The target is a winged helix-turn-helix transcriptional regulator from Bacteroidota.

Target sequence: MAITYEKKLPTVLNNGLGKFFEVISGKWKAFLLFHIHTGVKRPGQLQRIIPEADRRVLDQQLNELLIHGLLHKKIVEQKPLHVEYELTTIGESILPVLCKMNDWGDFYKEENERRSHNEK

Starting nanobody, numbered sequentially along the chain: QVQLVESGGGLVQPGGSLRLSCVASGFTSISISGNWFRQAPGKEREFVAGVILGDGYTYYADSVKGRFTVSRDDAKNTVYLQMNSLKPEDTGVYYCKRLDRETDEYLWGQGTQVTVSS

The predicted pose of the binder on its target:
């Protein structure tokens, strides 16, 4: 039996943005969703793509994505254990948002580089 | 029943072009994305290109950027892959992949062979 701890959102965050951040909060979650979508679907492969991440943290964030229904997990083989992740319909529905966030991030990077050159 | 059918493969010389089509039928609701994968003999399937069907955002594997373009025709429930400047390493069976939103199951087509050879 798992111990459950209900997390209640403050009233100001009981809205679409609050729910969104509840679901996607985590340094690696956006990267995990996109890379799984494009075929990097084994935990070991994901760790190699994000060597900066602690494996325990990646496993935690993958589990949170499972709990929120953005991923489902398939045991492909038991010996040796071979697990794969895939996006659900809900998981795929966030991809357009992630694409727009990436575009803004690229713009922000370019703007910072431009500002650094102007200052020196 | 839901079905994906690829077409447009063939034999082409290096530098040539091909246009692949993936027609989806039997869907009761529209997939969120349409994706192309390919498989060379003895290798695993690898991602090639994809498109978010609603807003048209496209994304590509590094090996095909600038040479391949993915597009769609929502009225025909079809996803296309335009392949230009083809190289021998592009040889393989090309598959389309879409998620059935009603069943939450991924579907693959049967594949279409692309061979790039002098």

All structures and binding effects here come from computation, and none has been measured.

What happens when the binder's CDR3 takes the edit Y106V? The candidate underperforms the starting design badly in silico. Y106 lies against the target's E86, L87 and E92, hydrogen bonding to E92 and the L87 backbone. With valine, the binder has no reliable placement, plausibly because this short, nonpolar side chain can neither span those residues nor supply the hydrogen bonds.

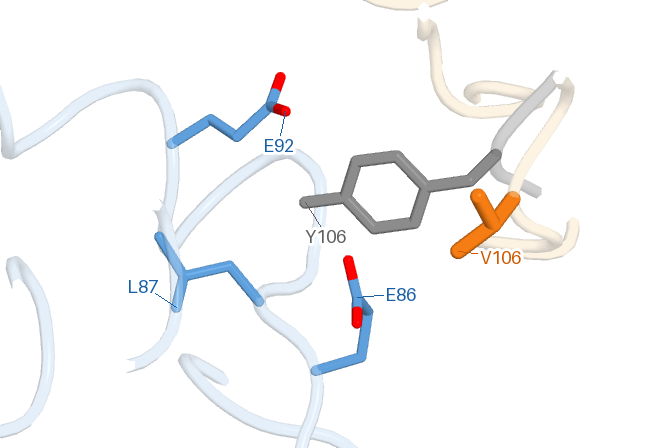
Y106V beside target E86, L87 and E92, with the old side chain in gray, the new one in orange and the target's residues in blue. In every panel, a dashed line is a polar contact in that particular model; the text goes by what most predictions agree on, which may be fewer bonds.

How does I52E, in CDR2, fare? It is expected to hurt a great deal. The binder's I52 rests on L95 and P96, a hydrophobic patch on a target helix, and with glutamate the predicted binding mode becomes uncertain. A likely reason is the cost of taking a charge out of water and pressing it against a nonpolar surface.

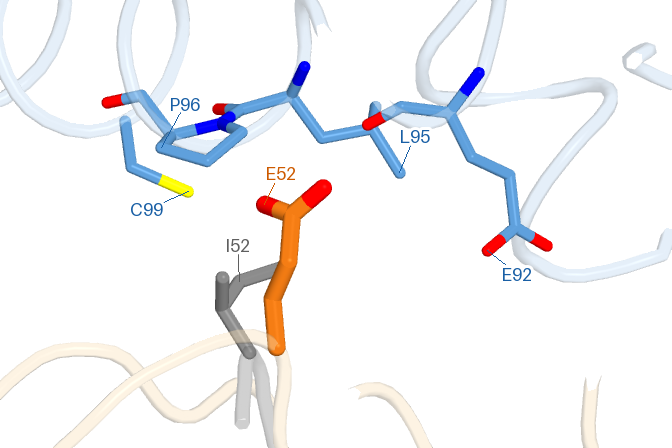
I52E laid onto the earlier design's pose, near target E92, L95, P96 and C99.

What about Y106A in the binder? This candidate also underperforms by a wide margin in silico. Alanine leaves only a methyl group where tyrosine reached the target's E86, L87 and E92, and no dependable complex emerges. The shared result suggests that a small hydrophobic residue cannot do the tyrosine's job.

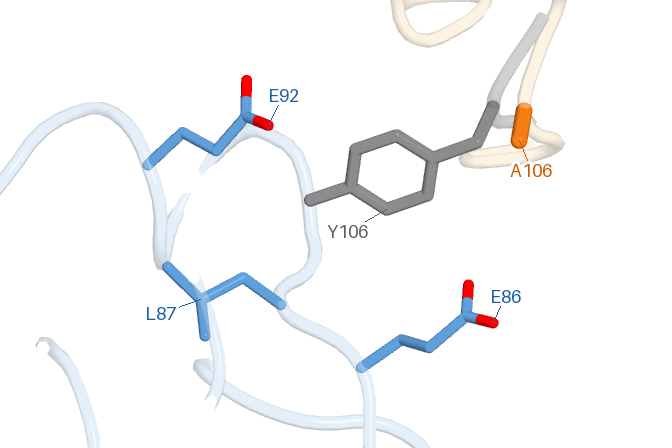
Y106A with target E86, L87 and E92.

What does D55N do in CDR2? The edit is expected to hurt. The binder's D55 only grazes the target's P96 and K100, yet with asparagine the docking becomes unreliable. The two side chains are similar in shape, so the loss may reflect a missing attraction between the negative aspartate and the positive lysine.

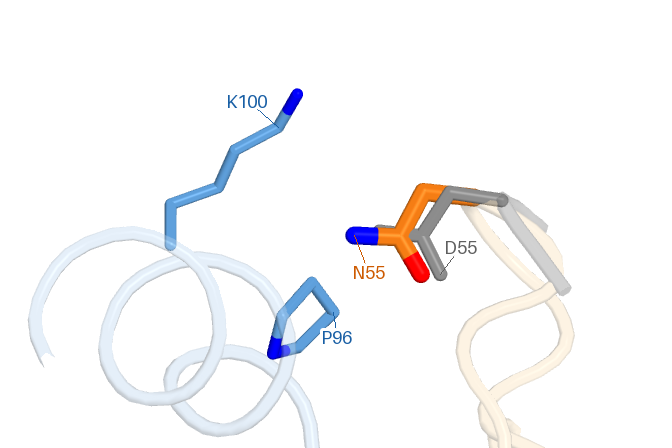
D55N near target P96 and K100.

How does the binder respond to L99G in CDR3? It underperforms in silico. L99 sits against the target's T89 and E92, while the glycine candidate has no well-defined position on the target. Glycine removes the entire side chain and makes the backbone more flexible, and either could unsettle the loop.

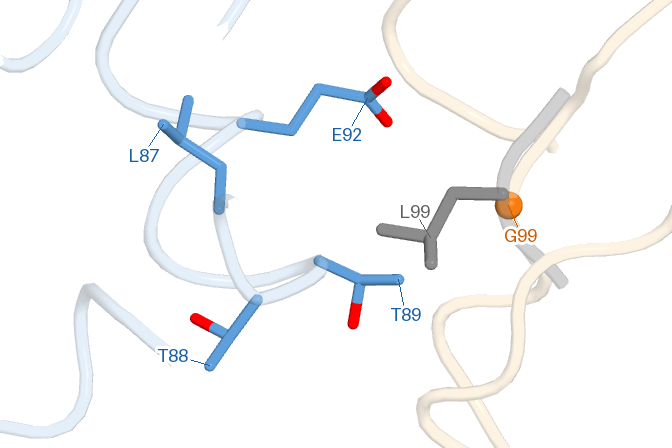
L99G with target L87, T88, T89 and E92.

And D100N, at the next binder position? The candidate comes out about level in silico, so the starting design remains the best design so far. D100 only brushes the target's T89, and asparagine makes no lasting contact. This charge appears to contribute little to the interface.

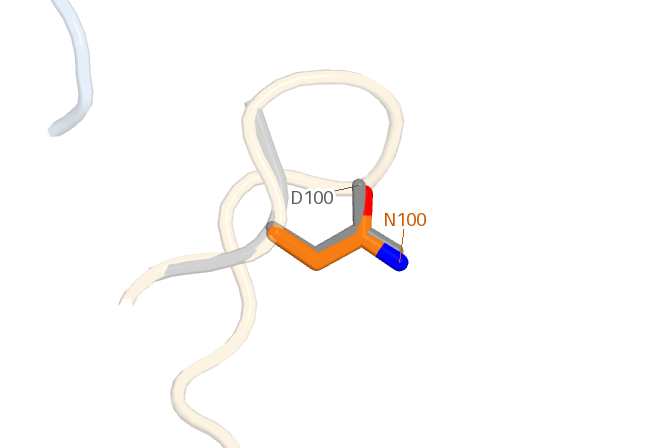
D100N, with no target residue close enough to be drawn.

What comes of Y57V in CDR2? It is expected to hurt severely. The binder's Y57 lies against the target's C99 and K100 and hydrogen bonds to K100. With valine, no trustworthy arrangement is found. Lost reach may be responsible, or the way valine branches close to the backbone, and this candidate cannot separate the two.

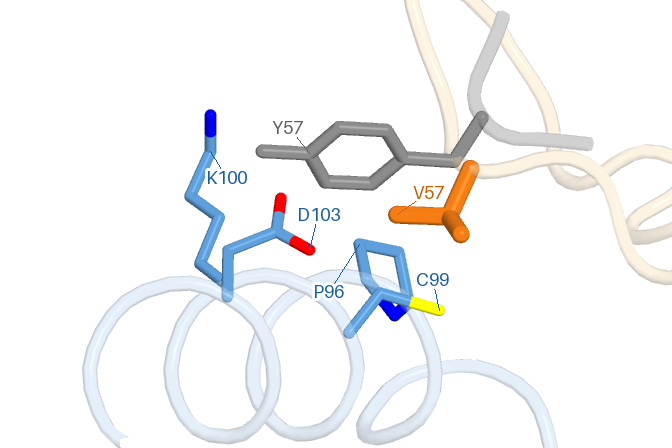
Y57V laid onto the earlier design's pose, near target P96, C99, K100 and D103.

What if S29R in CDR1 is combined with E102D in CDR3? The pair outperforms the starting design in silico, and both edits are carried forward in the best design so far. Neither position holds a steady contact with the target, before or after. Elsewhere, the binder's N35 gains a hydrogen bond to the backbone of the target's H37. Any benefit is presumably indirect, and it cannot be assigned to either edit alone.

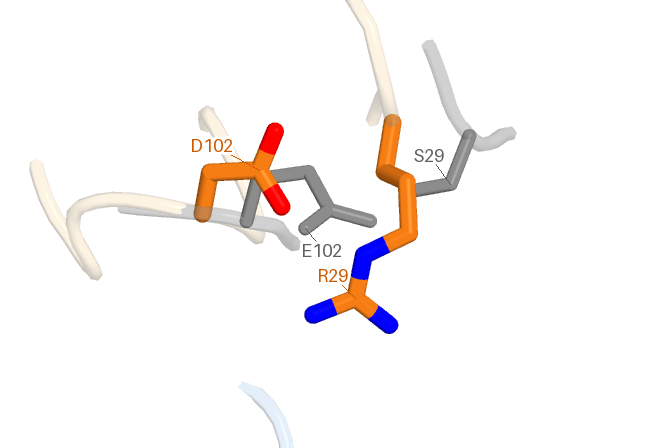
S29R and E102D, with no target residue close enough to be drawn.

On this new background, what does Y106R do to the binder? It is expected to hurt. Arginine keeps the hydrogen bond to the target's L87 backbone and forms a salt bridge with E86, but gives up tyrosine's packing against L87 and its hydrogen bond to E92. The backbones of binder residues I32 and S33 gain hydrogen bonds to E92, while N35 loses its bond to the H37 backbone and the binder's F37 leaves the target's G39. A long polar side chain seems able to preserve a binding mode here without matching the fit of the ring.

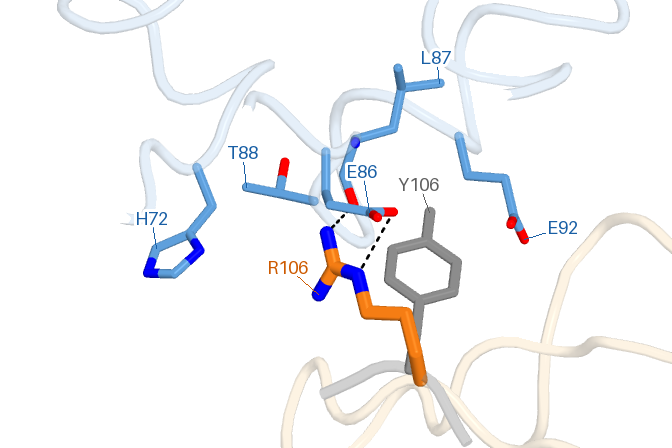
Y106R among target H72, E86, L87, T88 and E92.

How do the binder edits Y57A and Y106N fare together? They underperform the best design so far in silico. Alanine still touches the target's C99, the tyrosine's only steady partner in that design. Asparagine hydrogen bonds to E86 but loses Y106's packing and its bonds to L87 and E92. Again, the binder's I32 and S33 backbones bond to E92, and N35 lets go of the H37 backbone. The lost contacts point toward position 106, though neither edit is tested alone. On this background, at least, the binder can dock without a ring at 57.

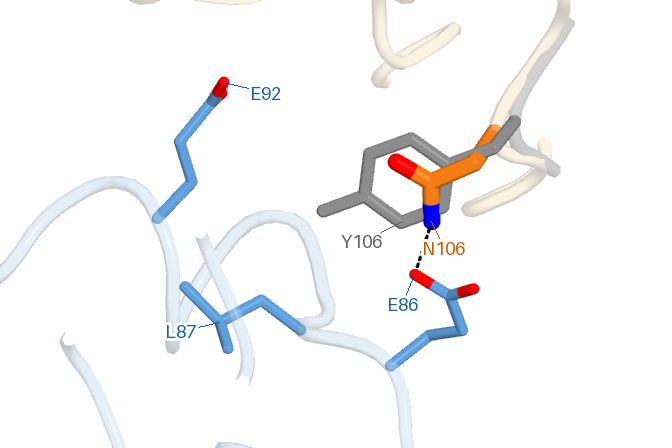
Y106N, one of the two edits, with target E86, L87 and E92.

What is the effect of I52R with L99A? The combination is expected to hurt heavily. The binder's I52 covered the target's L95 and P96, and L99 met T89 and E92, but now the complex cannot be modelled with confidence. Either edit could be responsible. The result fits the earlier hints that position 52 tolerates charge poorly and position 99 needs some bulk.

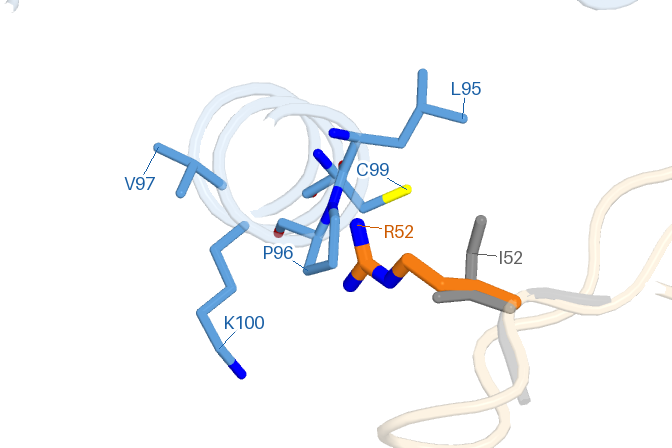
I52R laid onto the earlier design's pose, near target L95, P96, V97, C99 and K100.

What happens when CDR3 takes both D104Y and Y106F? The candidate underperforms sharply in silico. The binder's D104 nestles against the target's H72 and T88, hydrogen bonding to H72 and to both the side chain and backbone of T89. Tyrosine puts a bulky ring into that polar niche, while phenylalanine at 106 lacks the hydroxyl available for hydrogen bonding. No convincing placement remains, and the share due to each edit is unknown.

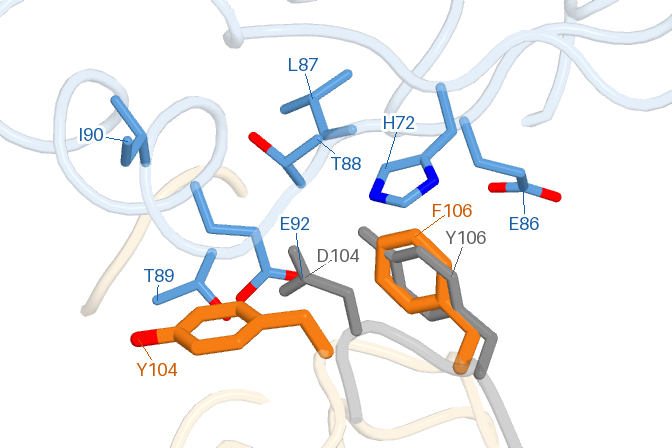
D104Y and Y106F laid onto the earlier design's pose, near target H72, E86, L87, T88, T89, I90 and E92.

How does S33N play out in CDR1? This edit is expected to hurt. Asparagine keeps serine's hydrogen bond to the target's E92 and adds contact with H37, but the binder's nearby N35 loses its bond to the H37 backbone. The longer amide may crowd that neighbor.

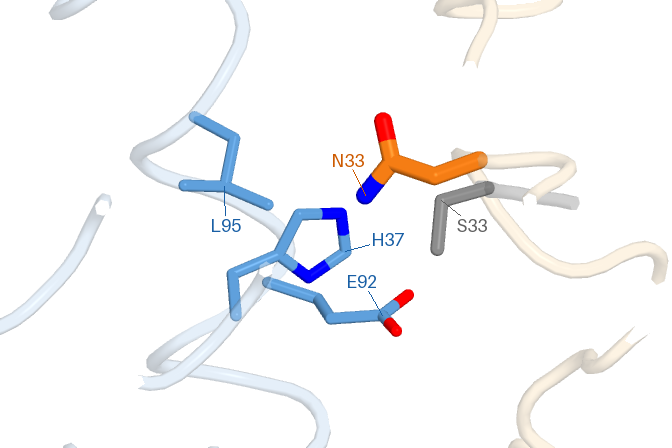
S33N with target H37, E92 and L95.

And S33T, at the same binder position? It outperforms in silico and becomes part of the best design so far. Threonine retains the hydrogen bond to the target's E92 and now presses against both H37 and E92, with no loss elsewhere. It is essentially serine with an extra methyl group, which seems to fill space while leaving the hydroxyl well placed. Asparagine also reached H37, so the way this space is filled appears to matter.

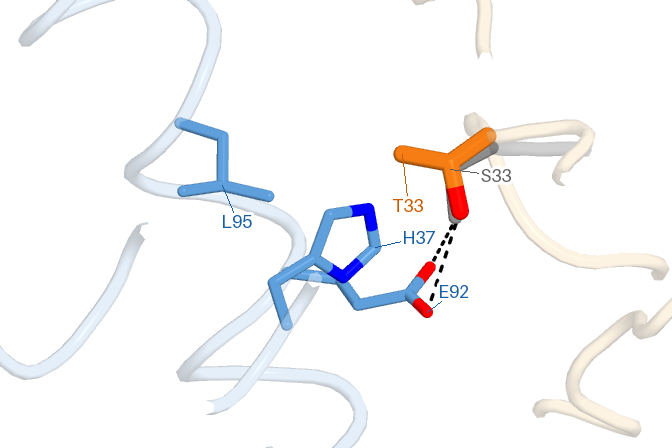
S33T with target H37, E92 and L95.

What does Y59R bring to CDR2? It is expected to hurt substantially. The binder's Y59 lies against the target's H37 and T38 and hydrogen bonds to H37. Arginine keeps the H37 interactions but trades T38 for F34. Meanwhile, the binder's I32 shifts from the target's P96 to S93, and its F37 loses contact with G39. These changes do not fully explain so large a drop, though a rigid ring may seat the binder better than a flexible, charged chain.

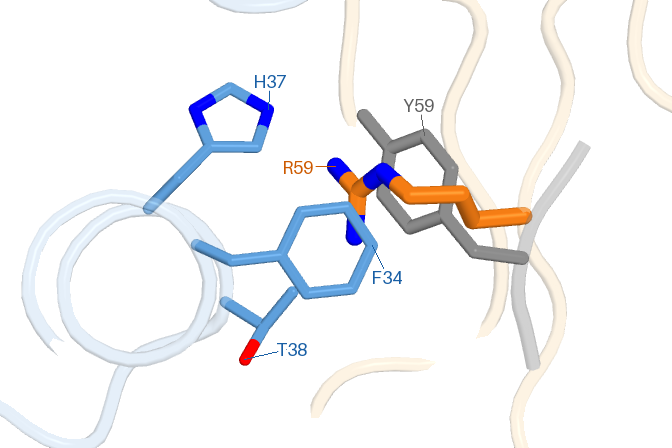
Y59R beside target F34, H37 and T38.

How does the binder do with N35H and D55A? It underperforms greatly in silico. N35 hydrogen bonded to the target's H37, and D55 sat at the fringe of P96 and K100. After the edits, the binder's placement is uncertain. Histidine may be too bulky at 35, and alanine removes the same charge that D55N did, but their effects cannot be separated.

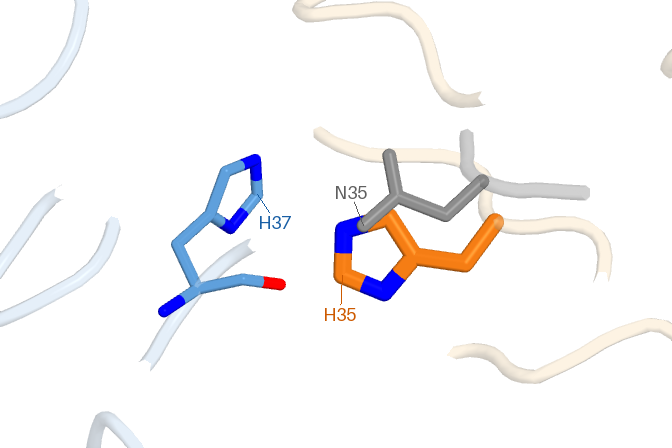
N35H, one of the two edits, beside target H37.

What about I30P in CDR1? The edit is expected to help, and it is carried forward. Neither isoleucine nor proline touches the target consistently. Elsewhere, the binder's I32 gains contact with the target's S93 and I52 with C99, while its F37 leaves G39 and Y106 stops packing against L87. Proline restricts the backbone, so it may hold CDR1 in a favorable shape, although the contacts alone do not establish this.

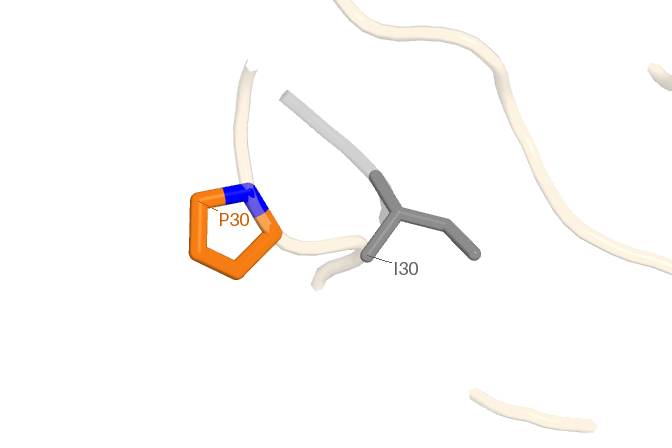
I30P, with the old binder laid onto the new pose and no target residue close enough to be drawn.

That candidate is the best overall. With S29R, I30P, S33T and E102D, it far outperforms the starting design in silico, and its interface is predicted with confidence.

Final sequence: QVQLVESGGGLVQPGGSLRLSCVASGFTRPSITGNWFRQAPGKEREFVAGVILGDGYTYYADSVKGRFTVSRDDAKNTVYLQMNSLKPEDTGVYYCKRLDRDTDEYLWGQGTQVTVSS

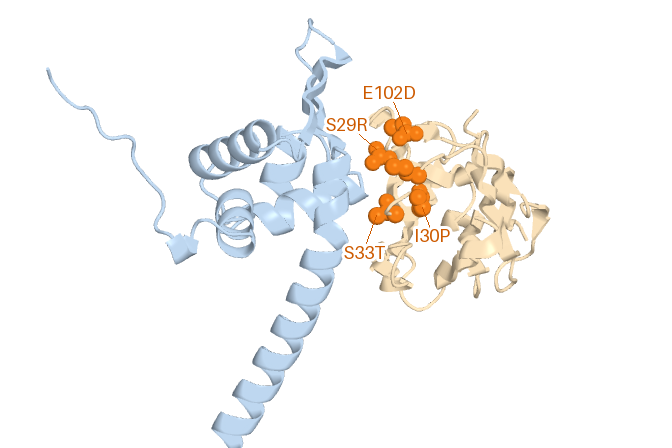
The whole final complex, with the target in pale blue, the binder in pale orange and the side chains that differ from the start as orange spheres.

The predictions favor a binder that covers the target helix running from T89 to K100 with nonpolar side chains while satisfying its polar groups. The binder's I32 lies over E92, S93 and P96, I52 over L95, P96 and C99, and L99 over T89 and E92. Y57 adds contact with C99, and the negative D55 forms a salt bridge with K100 in the final model.

The target's E92 is a hub, accepting hydrogen bonds from the binder's T33 and Y106. Threonine is the preferred residue tried at 33, and tyrosine at 106, where it also reaches E86 and the L87 backbone. The compact, polar D104 bonds to the target's H72 and T89. Around the target's H37 and T38, the models favor keeping the binder's N35 and the ring of Y59. Framework residues F47 and E44 meet the target's T38 and R42, respectively, but were never varied.

The predictions argue against putting a charge at binder position 52, neutralizing 55, stripping the side chain from 99, placing valine at 57 or asparagine at 33, and replacing the tyrosines at 59 or 106, even with a residue that offers a new contact. They favor preserving these anchors, adding a little close-fitting bulk at 33, and exploring loop positions just outside the interface, as with proline at 30.